Scientist: An arginine stands out on this site, on a helix near a patch of leucine and methionine side chains. The target is an HPr family phosphocarrier protein from Marinococcus, and the binder is a 90-residue minibinder.

Target: MKQHSVRINLEEGLQARNTTALVRHALGYDCDIMVGKEDRWVDGKSLMGMMNLHGRKHEWLTLVTDGKEEATAMDALTAFLTTASSPKTGYSGSS

Starting binder: DVLEILELALLELEDEVDPEYDEFLNKVLLALMEKLMKKKPKKFSEVVEIIKEVVKKEGEENGDVDEEIAEKILKILLRLLKKAKKKKKN

Here is the predicted structure of the unmutated complex.
């Protein structure tokens, strides 16, 4: 079992689309995943549960992973939550 | 269990909608979630009506979104919802 607290750095926080993407990633791992905010805990593989957290940028979440792929899941979810969206500036945003 | 069917459909929706419309889709999903939490529908037909109401309202409030695009997204979502319903029953 692994437990790690992360500060959300997604520019728009856990909005509906970001939450959908996070849950799709979580569903790909062979382990149990729980996500907590303050004193609320939800299944990281439940879309409705994750949306109910209403995670905002700069808020803290606690991730718990427990299973065969617990370390890989923790690293991936932590990276997802802490990666700021890069604005398209000067690259080929035309395509 | 209607909410589980909806979750399956929403997970597939990301692959069907052009990333260009992500902002509209995000608004629709947020509004849909709020209504589902309030109404807590127990029938599939209730979920369908909530989806129609939300997509219509968000399409009207976003003056830059073409009604044709809002209709396309609605049709995709309803199709995925029906697909998920059949899959869940099997």
């Amino acid at each position: 079992m692994k437990q790690h607290s992360v500060r959300i750095n997604l520019e728009e926080g856990l909005q509906a689309r970001n939450t959908t993407a996070l849950v799709r990633h979580a569903l790909g791992y062979d382990c149990d995943i729980m996500v907590g905010k303050e004193d609320r805990w939800v299944d990281g593989k439940s879309l409705m549960g994750m949306m109910n957290l209403h995670g905002r940028k700069h808020e803290w979440l606690t991730l718990v992973t427990d299973g065969k792929e617990e370390a890989t899941a923790m690293d991936a979810l932590t990276a997802f939550l802490t990666t700021a969206s890069s604005p398209k500036t000067g690259y080929s945003g035309s395509s | 269990d209607v909410l589980e069917i909806l979750e399956l459909a929403l997970l597939e929706l990301e692959d069907e909608v052009d990333p260009e419309y992500d902002e509209f889709l995000n608004k629709v999903l947020l509004a849909l979630m709020e209504k589902l939490m309030k109404k807590k529908p127990k029938k599939f037909s209730e979920v369908v009506e909530i989806i129609k109401e939300v997509v219509k309202k968000e399409g009207e409030e976003n003056g830059d979104v073409d009604e044709e695009i809002a209709e396309k997204i609605l049709k995709i979502l309803l199709r995925l919802l029906k697909k998920a319903k059949k899959k869940k029953k099997n």

Colleague: Every structure and outcome here comes from prediction, with no binding measured. Each step makes substitutions in the reference, the best binder so far. The starting design has no reliable placement on the target.

Scientist: What about glutamate 7 to isoleucine in helix 1, with methionine 33 to leucine in helix 2?

Colleague: The pair ranks worse. The binder remains unplaced, so contacts cannot say why.

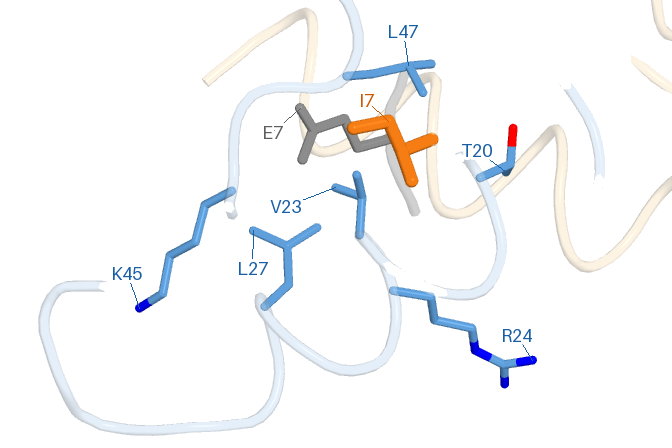
Glutamate 7 to isoleucine near target Lys45 and Leu47, with the old side chain gray, the new one orange and target residues blue. Here and below, any dashes link polar atoms that lie close in one sampled model; the text counts only contacts that most of the models share.

Scientist: And leucine 25 to histidine, leucine 29 to arginine and leucine 30 to isoleucine, all in helix 2?

Colleague: That also ranks worse, again without a dependable pose to interpret.

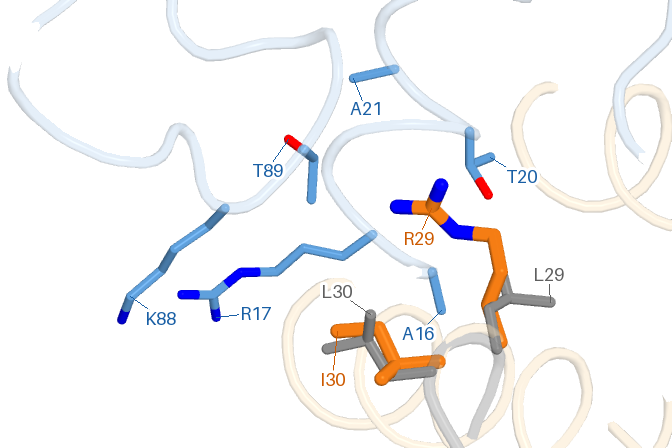
Leucine 29 to arginine and leucine 30 to isoleucine, with target Ala16, Arg17 and Thr20.

Scientist: Leucine 10 to phenylalanine, with leucine 29 to serine?

Colleague: The ranking hardly moves and the placement stays uncertain. The starting design remains the reference.

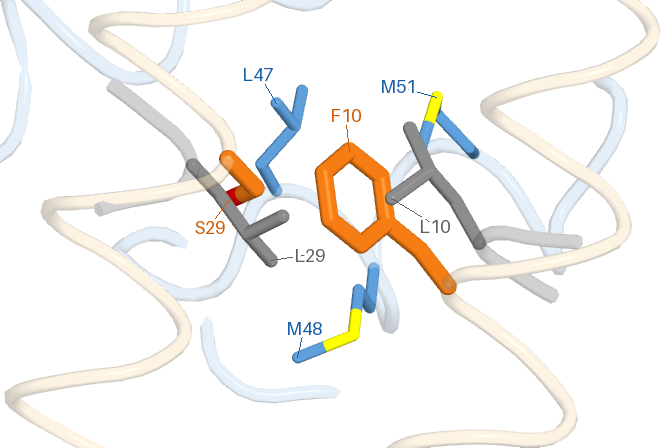
Leucine 10 to phenylalanine and leucine 29 to serine, with target Leu47, Met48 and Met51.

Scientist: Glutamate 14 to isoleucine, leucine 30 to asparagine and methionine 33 to leucine?

Colleague: This ranks far better and becomes the reference, now with a credible pose. Ile14, in helix 1, rests against target Ala16, Arg17 and Thr20, and its backbone hydrogen-bonds to Arg17. Leu33 meets target Met48 and Met51, while Asn30 grazes Met51. Replacing a charge with a nonpolar side chain plausibly suits that surface, but no substitution is isolated.

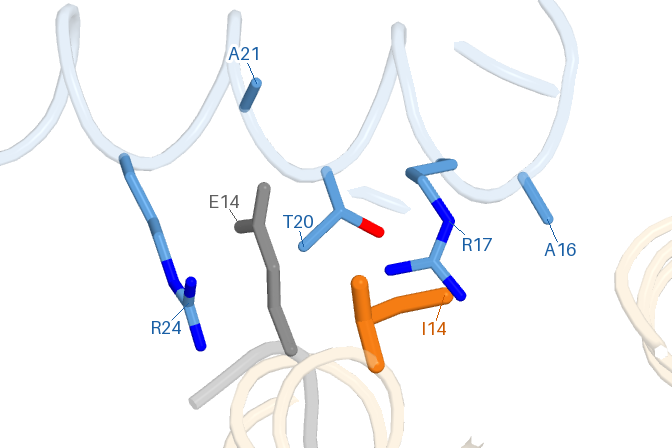
Glutamate 14 to isoleucine, with target Ala16, Arg17 and Thr20.

Scientist: In the loop, Val17 makes a backbone hydrogen bond to target Arg17, and Pro19 leans on it. What of valine 17 to tryptophan and proline 19 to glutamate?

Colleague: They are predicted to be damaging. Glu19 gains a salt bridge to target Arg17, but Trp17 only lies against that arginine, and binder Glu7 loses target Ser46. The lost hydrogen bonds may outweigh the new charge pair.

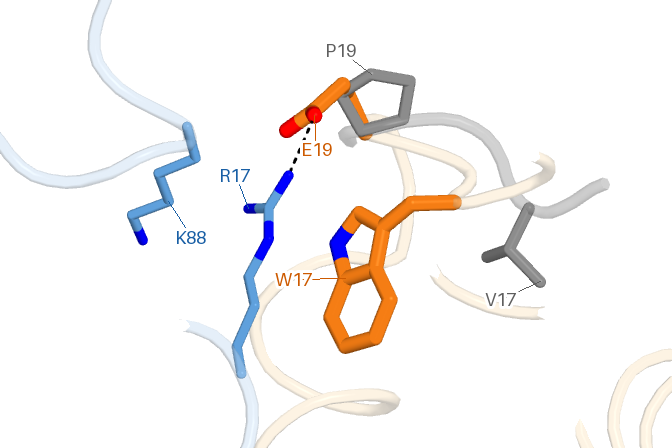
Valine 17 to tryptophan and proline 19 to glutamate, with target Arg17 and Lys88.

Scientist: Leucine 11 to phenylalanine, aspartate 22 to arginine and leucine 36 to isoleucine? On the target, Leu11 touches Thr20, Val23 and Arg24, Asp22 pairs with Arg17, and Leu36 contacts Met48.

Colleague: The design ranks far worse and loses its defined pose. Arg22 would put a positive charge beside the target's arginine, and the ring at 11 may crowd its neighbors.

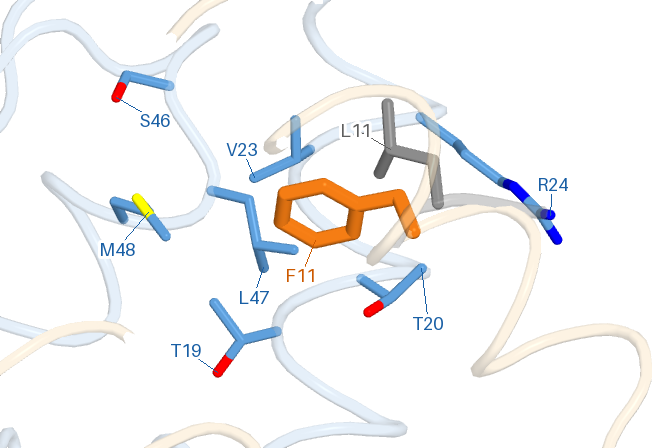
Leucine 11 to phenylalanine, with target Thr20, Val23 and Arg24.

Scientist: Glutamate 16 to histidine, leucine 29 to valine and leucine 36 to valine? Glu16 has no lasting contact, Leu29 touches target Ala16, and Leu36 target Met48.

Colleague: The set is predicted to be advantageous and is carried forward. Val29 keeps target Ala16 and adds Met51, Val36 only brushes Met48, and His16 has no steady partner. Smaller side chains may let helix 2 settle better.

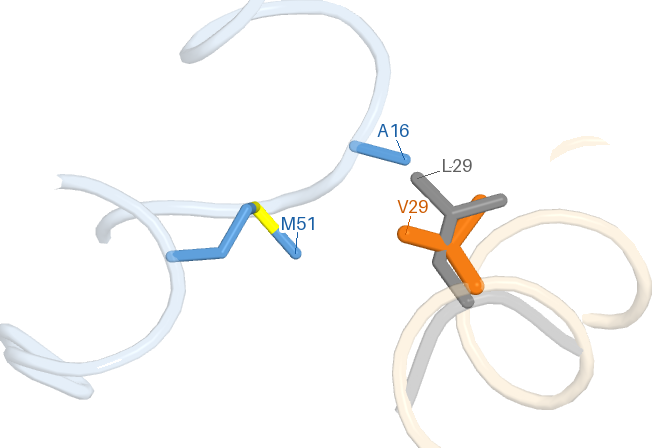
Leucine 29 to valine, with target Ala16 and Met51.

Scientist: Leucine 25 to isoleucine, with valine 29 to leucine? Both now touch target Ala16, and Val29 also Met51.

Colleague: These are predicted to be tolerated, leaving the reference unchanged. Leu29 holds the same partners, while Ile25 loosens from target Ala16. Position 29 seems to accept either side chain, so valine alone may not explain the previous gain.

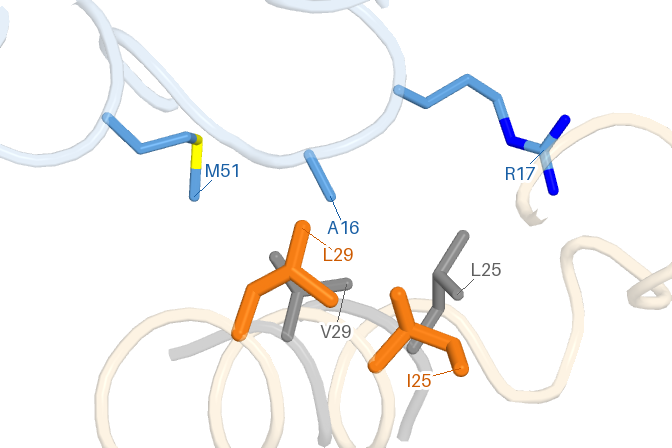
Leucine 25 to isoleucine and valine 29 to leucine, with target Ala16 and Met51.

Scientist: Leucine 11 to phenylalanine, this time with asparagine 26 to alanine? Leu11 now also reaches target Leu47, and Asn26 hydrogen-bonds to target Gln15 and the Ala16 backbone.

Colleague: It ranks far worse, with no trustworthy pose. Alanine cannot make those side-chain bonds, and the ring is again suspect.

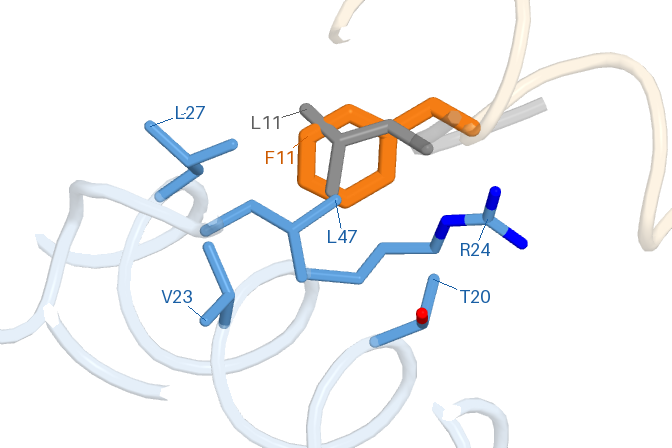
Leucine 11 to phenylalanine, with target Thr20, Val23 and Leu47.

Scientist: Glutamate 7 to asparagine and leucine 33 to glycine? Glu7 hydrogen-bonds to target Ser46 and the Leu47 and Met48 backbone, while Leu33 lies on target Met48 and Met51.

Colleague: Together they rank far better, giving a new reference. Asn7 bonds to the backbone of target Lys45 and Leu47; an amide can donate as well as accept hydrogen bonds. Gly33 scarcely reaches target Met48, but binder Leu10 now contacts it, and Val29 gains target Leu47. Removing bulk may let the helices reseat, though either substitution could be responsible.

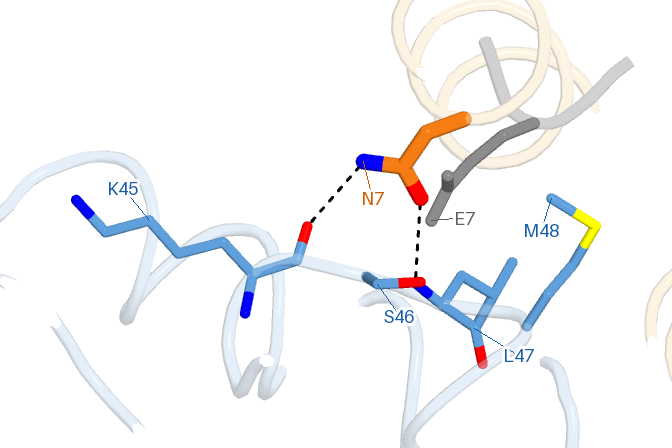
Glutamate 7 to asparagine, with target Lys45, Ser46, Leu47 and Met48.

Scientist: Leucine 11 to valine, asparagine 26 to phenylalanine and lysine 38 to arginine? Leu11 and Asn26 have their earlier partners, and Lys38 has no steady one.

Colleague: The combination ranks worse. Val11 trades target Thr20 and Val23 for Leu27 and more contact with Arg24. Phe26 lies against target Ala16, Met51 and His54 without asparagine's hydrogen bonds. Either change could be costly.

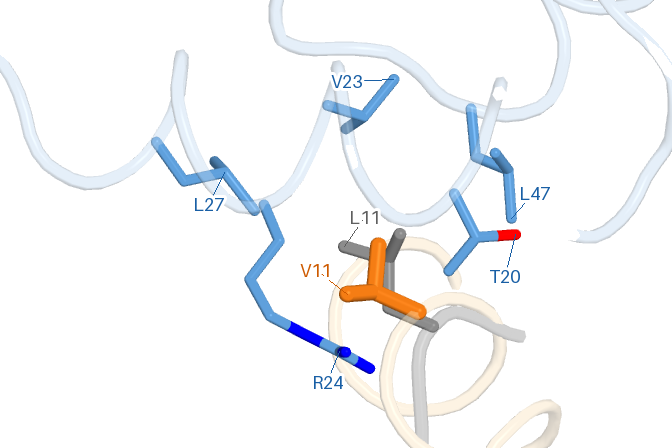
Leucine 11 to valine, with target Thr20, Val23, Arg24 and Leu27.

Scientist: What if asparagine 26 to phenylalanine comes with lysine 42 to arginine, at a loop position without steady contacts?

Colleague: That is predicted to be damaging too. Phe26 touches target Gln15, Ala16, Met51 and His54, while Arg42 finds no partner. This points more directly to position 26, where broader packing apparently cannot replace hydrogen bonds.

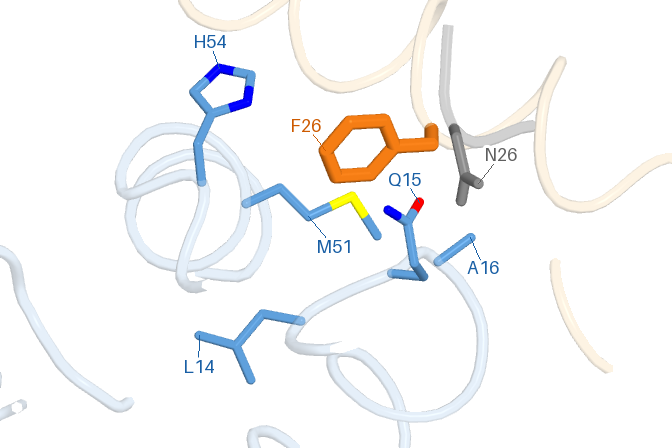
Asparagine 26 to phenylalanine, with target Gln15, Ala16, Met51 and His54.

Scientist: Leucine 11 to asparagine, valine 17 to glycine and aspartate 22 to lysine? Leu11 sits in its nonpolar patch, and the other two hold target Arg17.

Colleague: The result ranks far worse, and the placement becomes unreliable. A polar group in that patch, a floppier loop and a reversed charge could all contribute.

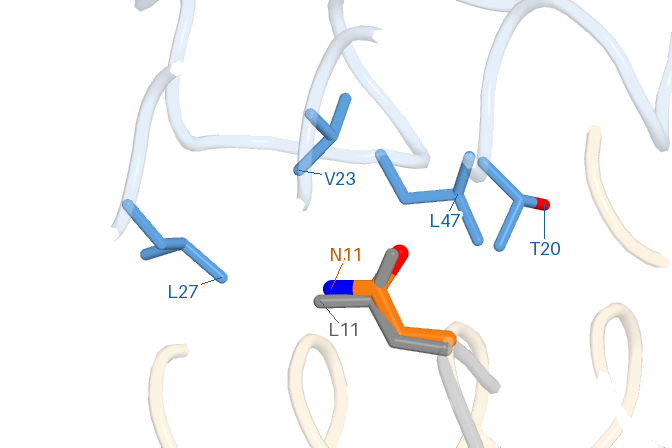
Leucine 11 to asparagine, with target Thr20, Val23 and Leu47.

Scientist: Leucine 3 to methionine, leucine 10 to methionine and leucine 11 to glutamine? Leu3 skims target Met48, Leu10 rests on it, and Leu11 is as before.

Colleague: A large drop: it ranks far worse. Met3 changes little, Met10 leaves target Met48, and Gln11 loses target Val23. Binder Asn7 also swaps its bond from target Lys45 to Met48. Helix 1 probably sits less snugly.

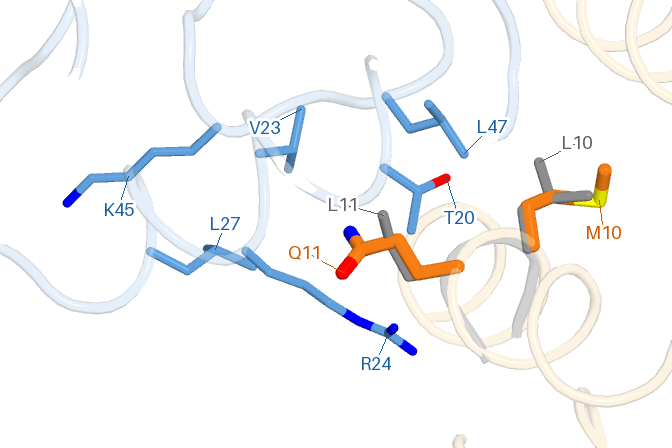
Leucine 10 to methionine and leucine 11 to glutamine, with target Thr20, Val23 and Leu47.

Scientist: Leucine 25 to phenylalanine, with lysine 72 to arginine? Leu25 just grazes target Ala16 and Arg17, and Lys72, in helix 4, has no stable contact.

Colleague: This one ranks worse. Phe25 presses on target Ala16 while binder Ile14 loses it, so the ring may displace a useful contact.

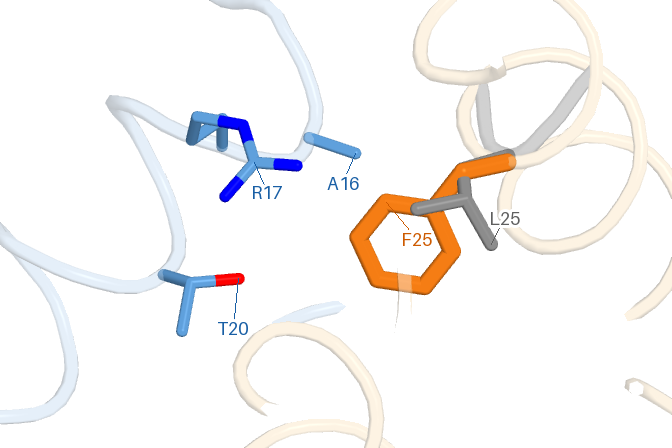
Leucine 25 to phenylalanine, with target Ala16, Arg17 and Thr20.

Scientist: Leucine 11 to phenylalanine, isoleucine 14 to phenylalanine and aspartate 22 to serine? Leu11 and Ile14 flank target Thr20, and Asp22 pairs with target Arg17.

Colleague: These are predicted to be severely damaging. Both rings find packing partners, but their backbone bonds to target Arg24 and Arg17 disappear, and Ser22 cannot form the salt bridge. Extra bulk seemingly fails to compensate.

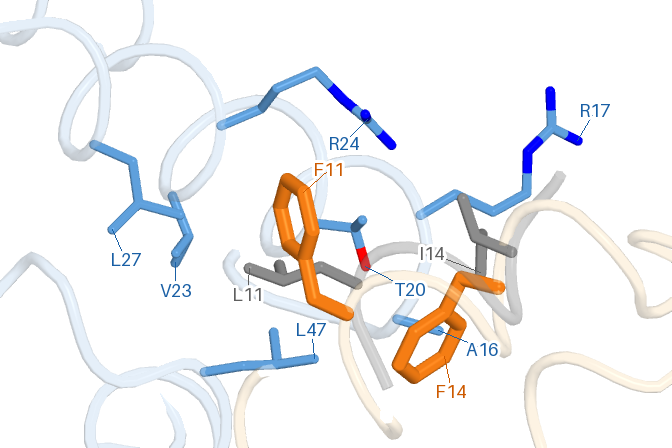
Leucine 11 to phenylalanine and isoleucine 14 to phenylalanine, with target Arg17, Thr20 and Arg24.

Scientist: Which design comes out on top?

Colleague: The reference carrying Asn7, Ile14, His16, Val29, Asn30, Gly33 and Val36. It ranks far better than the start, with a confidently predicted interface.

Final binder: DVLEILNLALLELIDHVDPEYDEFLNKVVNALGEKVMKKKPKKFSEVVEIIKEVVKKEGEENGDVDEEIAEKILKILLRLLKKAKKKKKN

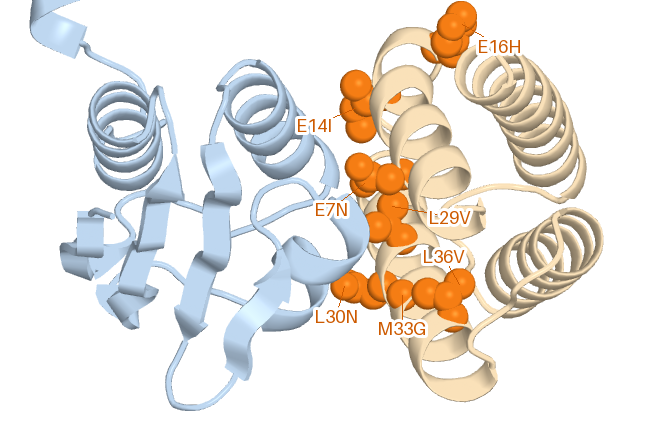
The whole final complex, with the target pale blue, the binder pale orange and side chains differing from the start as orange spheres.

Scientist: So what does this target want?

Colleague: The predictions favor medium-sized aliphatic side chains: binder Leu11 against target Thr20, Val23 and Leu47, and Ile14 against target Ala16, Arg17 and Thr20. Binder Leu6, Leu10, Val29 and Val36 cover target Met48, with Val29 also reaching Leu47 and Met51.

Around that core they favor polar partners. Binder Asp22 pairs with target Arg17, and Asp15 with target Arg24. Binder Asn7 bonds to the target backbone at Lys45 and Leu47, and Asn26 to target Gln15 and Ala16.

They disfavor aromatic rings at binder positions 11, 14, 17, 25 and 26, polar or smaller residues at 11, and losing the acid at 22. Because substitutions always come in groups, the repeated patterns at 11, 22 and 26 are the firmest guidance.